# Designing a nanobody against a Pontibacter (deoxy)nucleoside triphosphate pyrophosphohydrolase

The nanobody covers a surface made of the target's C-terminal helix, the start of a short helix beside it, and a neighbouring patch of strands and loops. The target is a (deoxy)nucleoside triphosphate pyrophosphohydrolase from an unclassified Pontibacter. All structures here are computed, and each change in binding is a prediction model's assessment of the interface, not a measurement.

Target sequence: MIEVVAGIIQRSGMYLIARRAPGKSLAGFWEFPGGKLEAGETHEACLVRELKEELDLEVAVGAYIGESVFGEGENQVRLVAYAAHTKQEHITSTDHDQVRWVDIYEFGDYEFAPADMPIVKALLDRRIAIMEKLMNGLYN

Starting nanobody: QVQLQESGGGLVQAGGSLRLSCAASGNTDSIDAMGWYRQAPGKEREFVAGINSRRTEYADSVKGRFTISRDNAKNTVYLQMNSLKPEDTAVYYCAAFPILTEADYWGQGTQVTVSS

Numbering runs sequentially along each chain and follows no antibody scheme. Each mutant is built on and compared with the reference, meaning the best design so far.

## CDR3 on the C-terminal helix

The first mutant has leucine in place of Phe97, and computed binding stays about level. The phenylalanine lies against the target's Ile130, Lys133 and Leu134. Leucine keeps these partners and also reaches Leu138, which suggests that this patch does not require an aromatic ring. The starting design remains the reference.

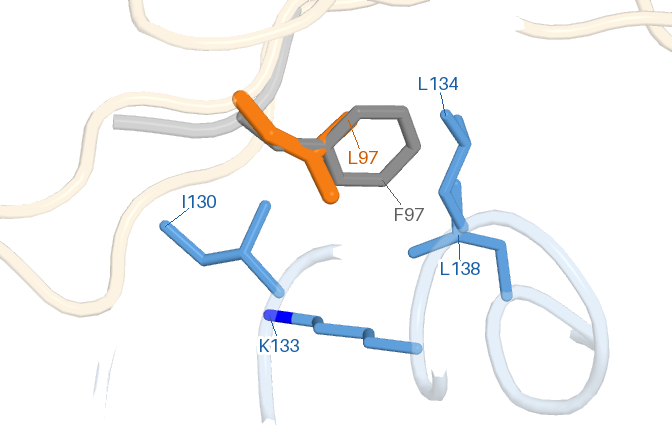
Leucine (orange) in place of Phe97 (gray), with target residues Ile130, Lys133, Leu134 and Leu138 in blue. Only one of the repeated predictions is pictured each time, with dashes for its possible hydrogen bonds; the discussion ignores those that don't recur across predictions.

## CDR1 and CDR2 near the target's His85 and Tyr105

Lysine in place of Ser30, together with glutamate in place of Ser53, is expected to reduce affinity sharply. Ser30 only grazes the target, while Ser53 hydrogen bonds to its Asp103 and Arg127. The mutant cannot be placed reliably, so its contacts are unknown. Glutamate might be repelled by Asp103, but the pair does not separate the two effects.

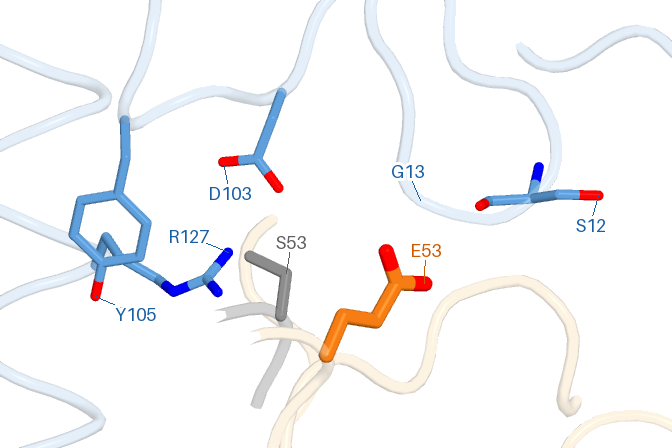
Glutamate in place of Ser53, with target residues including Asp103, Tyr105 and Arg127.

With glutamate in place of Gly50 and phenylalanine in place of Arg54, computed binding falls steeply. Gly50 sits at the edge of the target's Leu134, and Arg54 rests on its Tyr105. Again no dependable binding geometry emerges. A charged side chain may fit badly beside that leucine, although either substitution could be responsible.

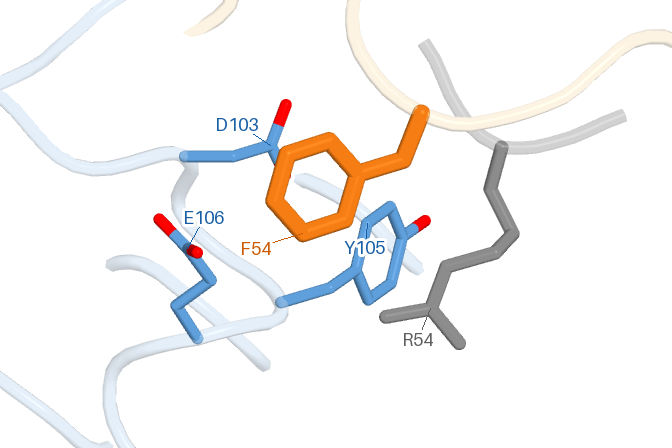
Phenylalanine in place of Arg54, with the target's Asp103, Tyr105 and Glu106.

Glutamine in place of Asn27 and tryptophan in place of Arg54 leave predicted affinity essentially unchanged, and neither is kept. Position 27 loses its contact with the target's His85, while tryptophan lies on Tyr105 as arginine does. Unless the effects cancel, both positions appear tolerant.

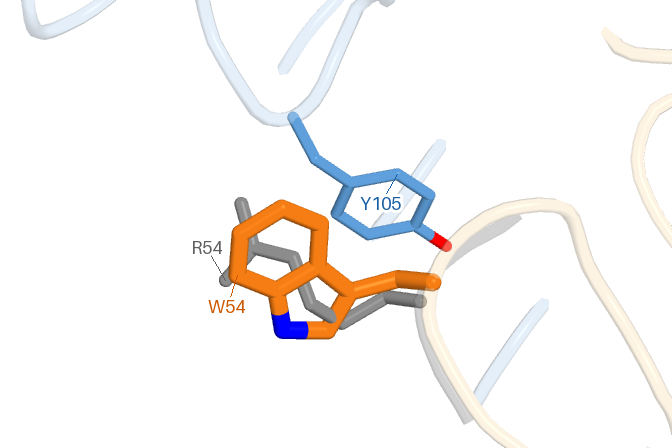
Tryptophan in place of Arg54, beside the target's Tyr105.

## CDR3 and CDR1 between the strands and the helix

Valine in place of Leu100 is expected to reduce affinity. Leucine reaches the target's Ile8, Gln10, Ile65 and Ala83, a mostly hydrophobic patch on the strands. Valine retains only Ile65 and Ala83, so it is probably too short to fill the site.

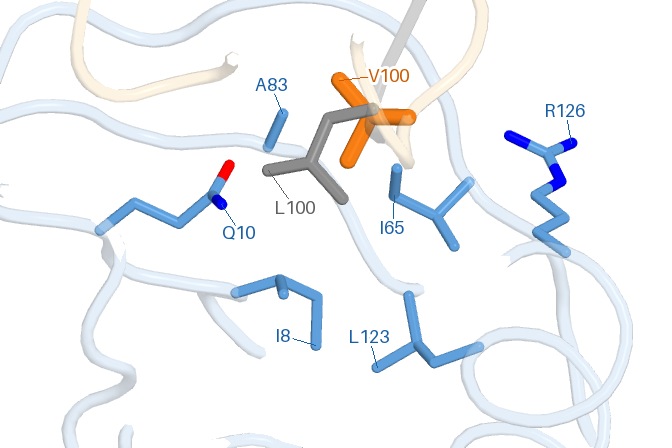
Valine in place of Leu100, with target residues including Ile8, Gln10, Ile65 and Ala83.

With threonine in place of Pro98, computed binding goes up, and this mutant becomes the reference. Both residues merely brush the target's Ile130, and the differences appear elsewhere. The binder's Asp32 gains hydrogen bonds to the target's Gln10 and Tyr15, and the backbone of its Asp29 trades a bond to Gln10 for one to the Gly13 backbone. The binder's Ile99 loses a backbone bond to the target's Arg126. Proline restricts backbone geometry, so threonine may let the loops settle differently.

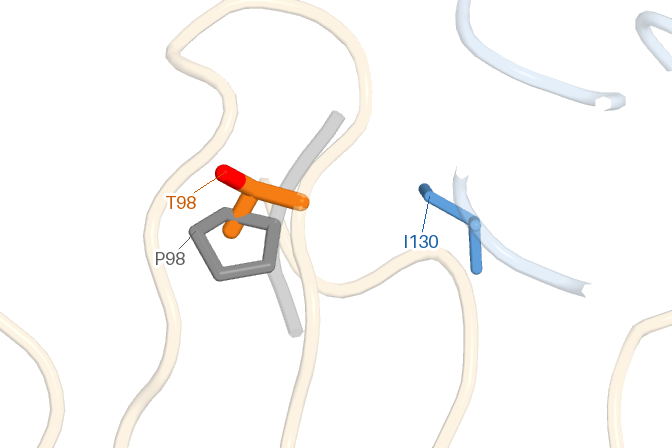
Threonine in place of Pro98, beside the target's Ile130.

Lysine in place of Ser30, now alone, lowers computed binding. Serine skims the target's Gln10, whereas lysine leans on His85. The binder's Ile99 regains its bond to Arg126 but loses contact with the target's Leu123. A long, positive side chain may suit this spot poorly, though the contacts give no clear cause.

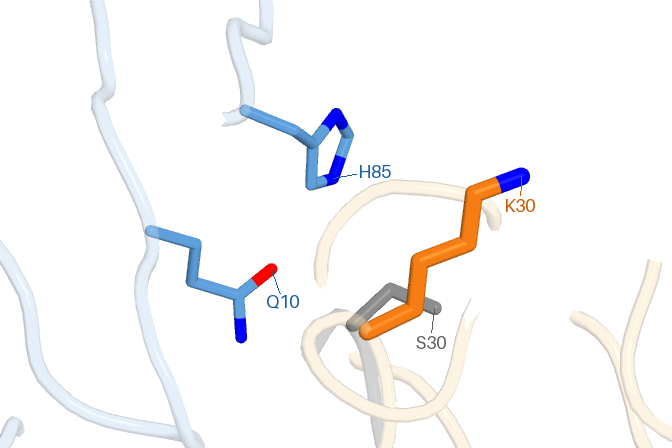
Lysine in place of Ser30, with the target's Gln10 and His85.

## Side chains facing the two helices

Tyrosine in place of Phe97 makes little difference to predicted affinity, so phenylalanine stays. Either ring covers the target's Ile130, Lys133 and Leu134, and the added hydroxyl finds no hydrogen bond partner on the target.

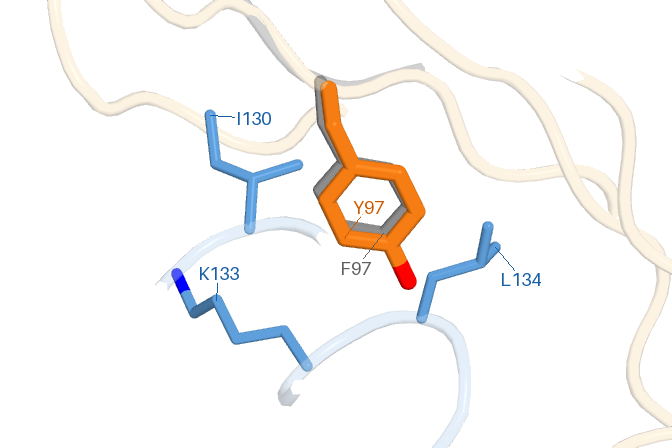
Tyrosine in place of Phe97, with the target's Ile130, Lys133 and Leu134.

Aspartate in place of Arg54 leaves computed binding about where it is and is not carried forward. Aspartate still touches the target's Tyr105, while the binder's Ile99 slips off Leu123. Since reversing the charge matters so little, a positive residue seems unnecessary here.

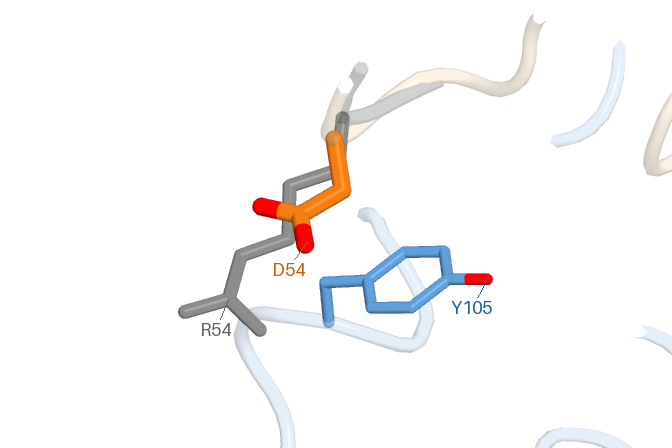
Aspartate in place of Arg54, beside the target's Tyr105.

Serine in place of Asn52 is expected to enhance affinity, and it joins Thr98 in the reference. Asparagine lies against the target's Tyr105 and hydrogen bonds to it, while serine hardly reaches it. Elsewhere, the binder's Ile99 recovers its backbone bond to Arg126, and its Asp104 loses packing against Lys133. The local contacts do not explain the gain, although asparagine's polar amide may be an awkward fit despite its hydrogen bond.

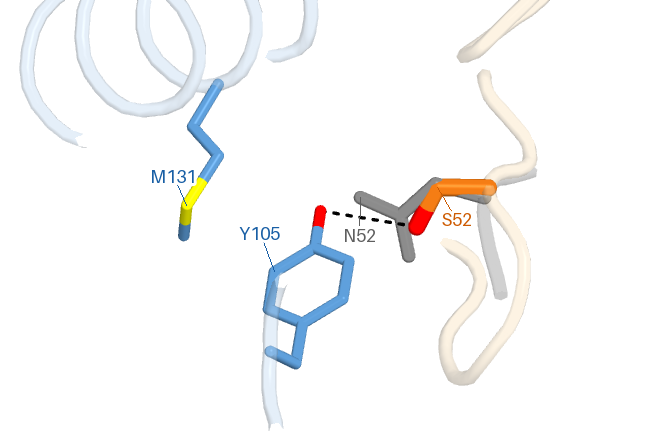
Serine in place of Asn52, with the target's Tyr105 and Met131.

## Loop positions at the fringe of the contact

With alanine in place of Ile31, computed binding goes down. Isoleucine lightly touches the target's Gln10 and Gly13, and alanine makes no lasting contact. The binder's Tyr37 also loses its hydrogen bond to the Lys133 backbone, and its Leu100 leaves Leu123. These distant losses suggest that Ile31 helps support the binder's shape or orientation.

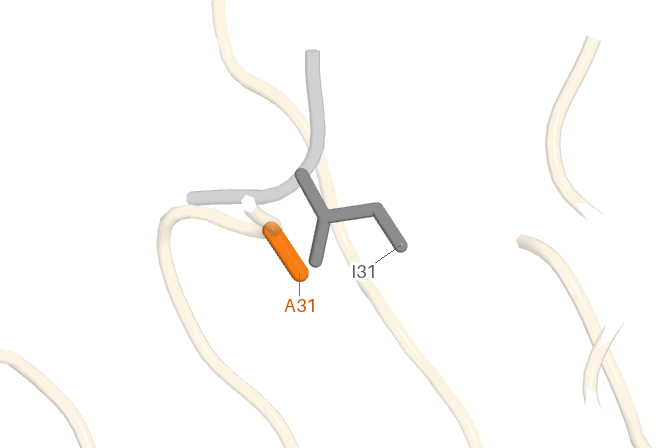
Alanine in place of Ile31, with no target residue near enough to be drawn.

Glutamate in place of Thr98 is expected to reduce affinity. Contact with the target's Ile130 stays marginal, but its Arg126 loses both the backbone bond from the binder's Ile99 and a salt bridge with the binder's Glu102. The cost probably comes from disturbing the rest of CDR3.

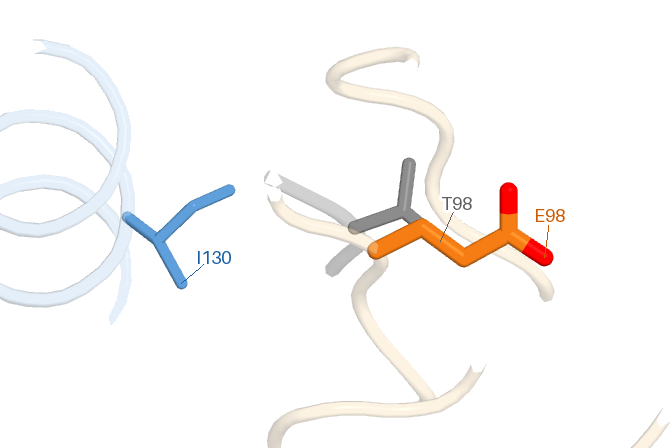
Glutamate in place of Thr98, beside the target's Ile130.

Methionine in place of Thr98 also sends computed binding down. It too only grazes Ile130. The binder's Tyr37 and Glu57 gain contacts at the target's Leu134 and Met135, but packing on the target's Arg11, Leu123 and Lys133 is lost. Threonine outperforms proline, glutamate and methionine, perhaps because a compact, branched residue with an ordinary backbone best shapes this loop.

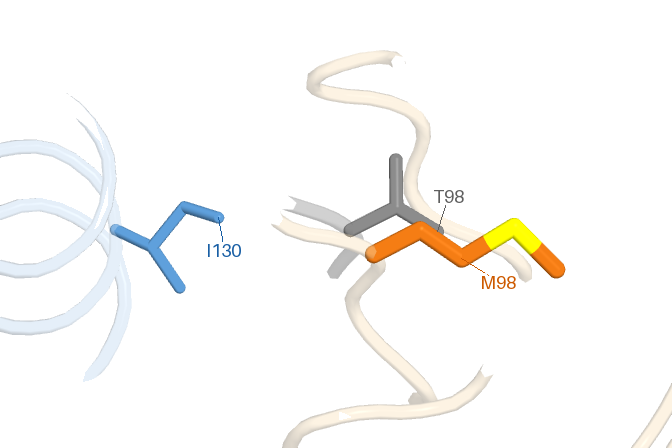
Methionine in place of Thr98, beside the target's Ile130.

## Around the target's Arg127 and Met131

Tryptophan in place of Ile99 has no clear effect on predicted affinity, and isoleucine is retained. Isoleucine sits against the target's helical residues Ile104, Leu123, Arg126, Arg127 and Ile130. Tryptophan keeps Leu123 and the backbone bond to Arg126 but turns toward Ile8, Gln10, Tyr15, Ile65 and Ala83 on the strands. The binder shifts, its Asp32 exchanging the Tyr15 hydrogen bond for a salt bridge with Arg127 and its Asp29 losing contacts at Arg11 and Ser12. Gains and losses apparently balance.

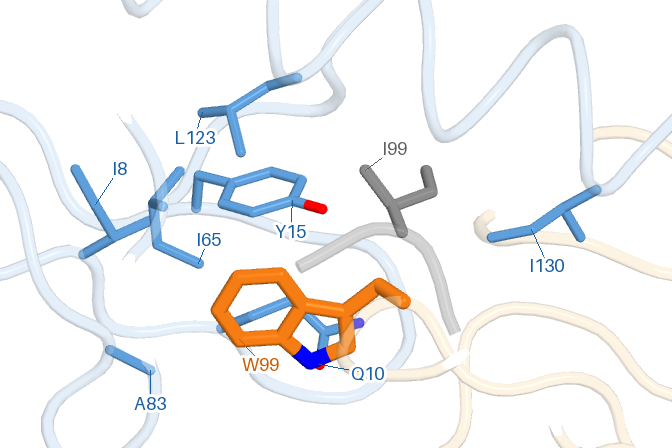
Tryptophan in place of Ile99, with target residues including Ile8, Tyr15, Ile65 and Leu123.

The mutant with arginine in place of Ser53 and valine in place of Ile99 has lower computed binding. Serine's hydrogen bond to the target's Asp103 becomes a salt bridge, and arginine also reaches Ser12 and Met14. Valine keeps most of isoleucine's partners but loses Ile130. Poorer hydrophobic filling or extra bulk at position 53 could be the cause.

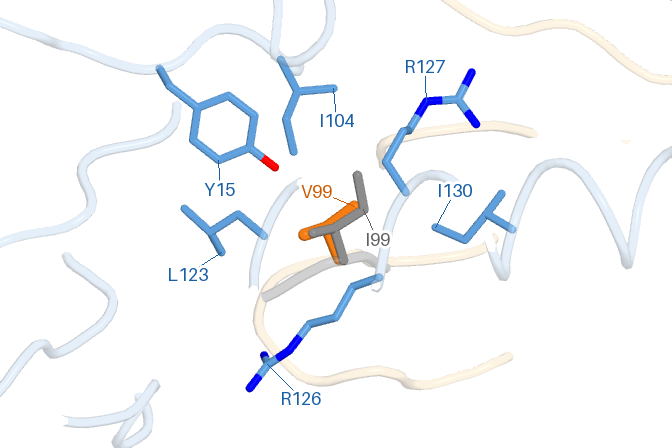
Valine in place of Ile99, with target residues including Ile104, Leu123, Arg126, Arg127 and Ile130.

Aspartate in place of Asn27 plus leucine in place of Asp32 is expected to reduce affinity. Position 27 stays at the margin of the target's His85. Leucine lies against the target's Arg127, Ile130 and Met131, but its side chain cannot make aspartate's hydrogen bonds to Gln10 and Tyr15. Their loss is a plausible explanation, though neither substitution is tested alone.

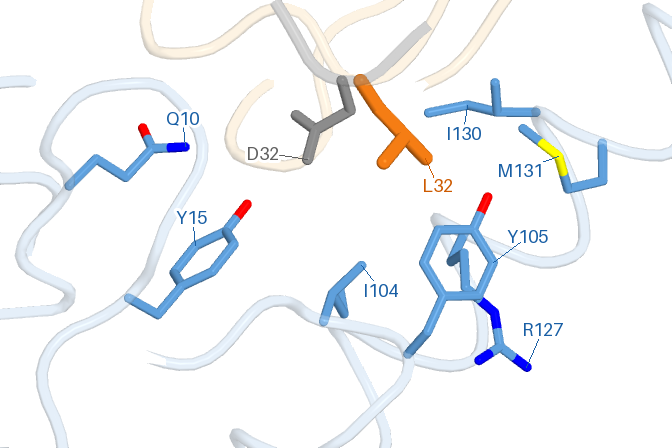
Leucine in place of Asp32, with target residues including Gln10, Tyr15, Arg127, Ile130 and Met131.

With threonine in place of Ser30 and leucine in place of Ser52, computed binding rises, and both are kept. Each serine makes only glancing contact, whereas threonine rests on the target's His85 and leucine on its Tyr105 and Met131. The binder's Tyr37 moves its hydrogen bond from the backbone of Lys133 to that of Leu134, and Ser53 gains contact with Tyr105, while CDR3 comes off Leu123. Added nonpolar surface may account for the gain, but the credit belongs to the pair.

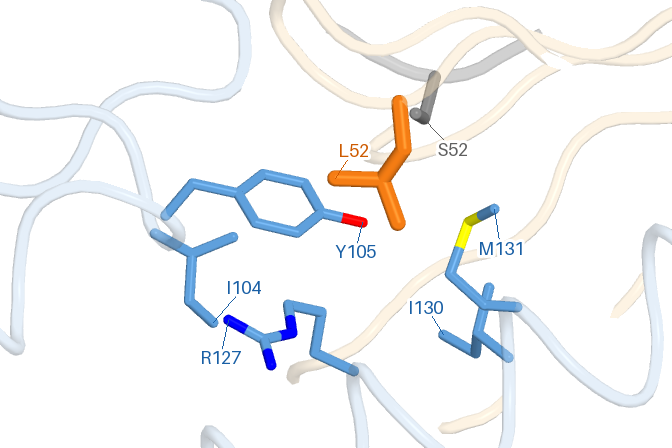
Leucine in place of Ser52, with target residues including Tyr105 and Met131.

## The whole interface

This last mutant is the best design, with predicted binding far above that of the start. It carries threonine in place of Ser30, leucine in place of Asn52 and threonine in place of Pro98.

Final nanobody: QVQLQESGGGLVQAGGSLRLSCAASGNTDTIDAMGWYRQAPGKEREFVAGILSRRTEYADSVKGRFTISRDNAKNTVYLQMNSLKPEDTAVYYCAAFTILTEADYWGQGTQVTVSS

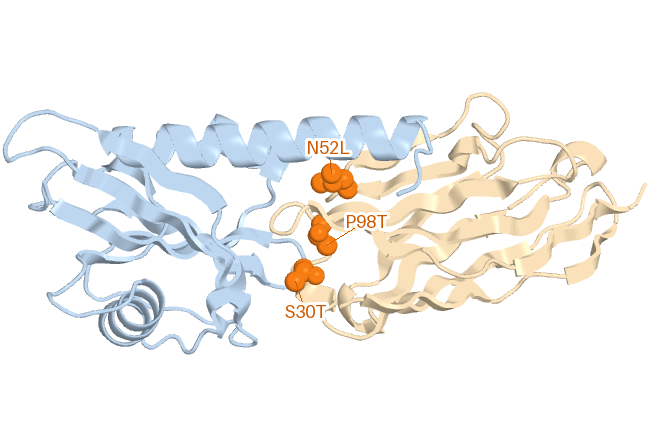
The final complex, with the target in pale blue, the binder in pale orange and the side chains that differ from the start as orange spheres.

The predictions favor a hydrophobic centre in CDR3. Position 100 needs leucine's reach into the strands, position 99 takes isoleucine or tryptophan, and position 97 accepts phenylalanine, tyrosine or leucine against the C-terminal helix. Framework residues Tyr37 and Phe47 extend this cover around the target's Leu134.

Polar contacts surround that centre. The binder's Asp29 bonds to the target's Ser12, Asp32 to Gln10 and Tyr15, and Ser53 to Asp103, while its Glu102 and Asp104 pair with Arg126 and Lys133. The predictions also favor threonine at 98, and threonine at 30 combined with leucine at 52. Position 54 appears permissive, despite its final salt bridges to the target's Asp103 and Glu106.

The predictions argue against shortening Leu100 or Ile31, against lysine at 30, and against long side chains at 98. Large charged residues at 53, glutamate at 50, valine at 99 and leucine at 32 also deserve caution, although that evidence comes only from paired substitutions.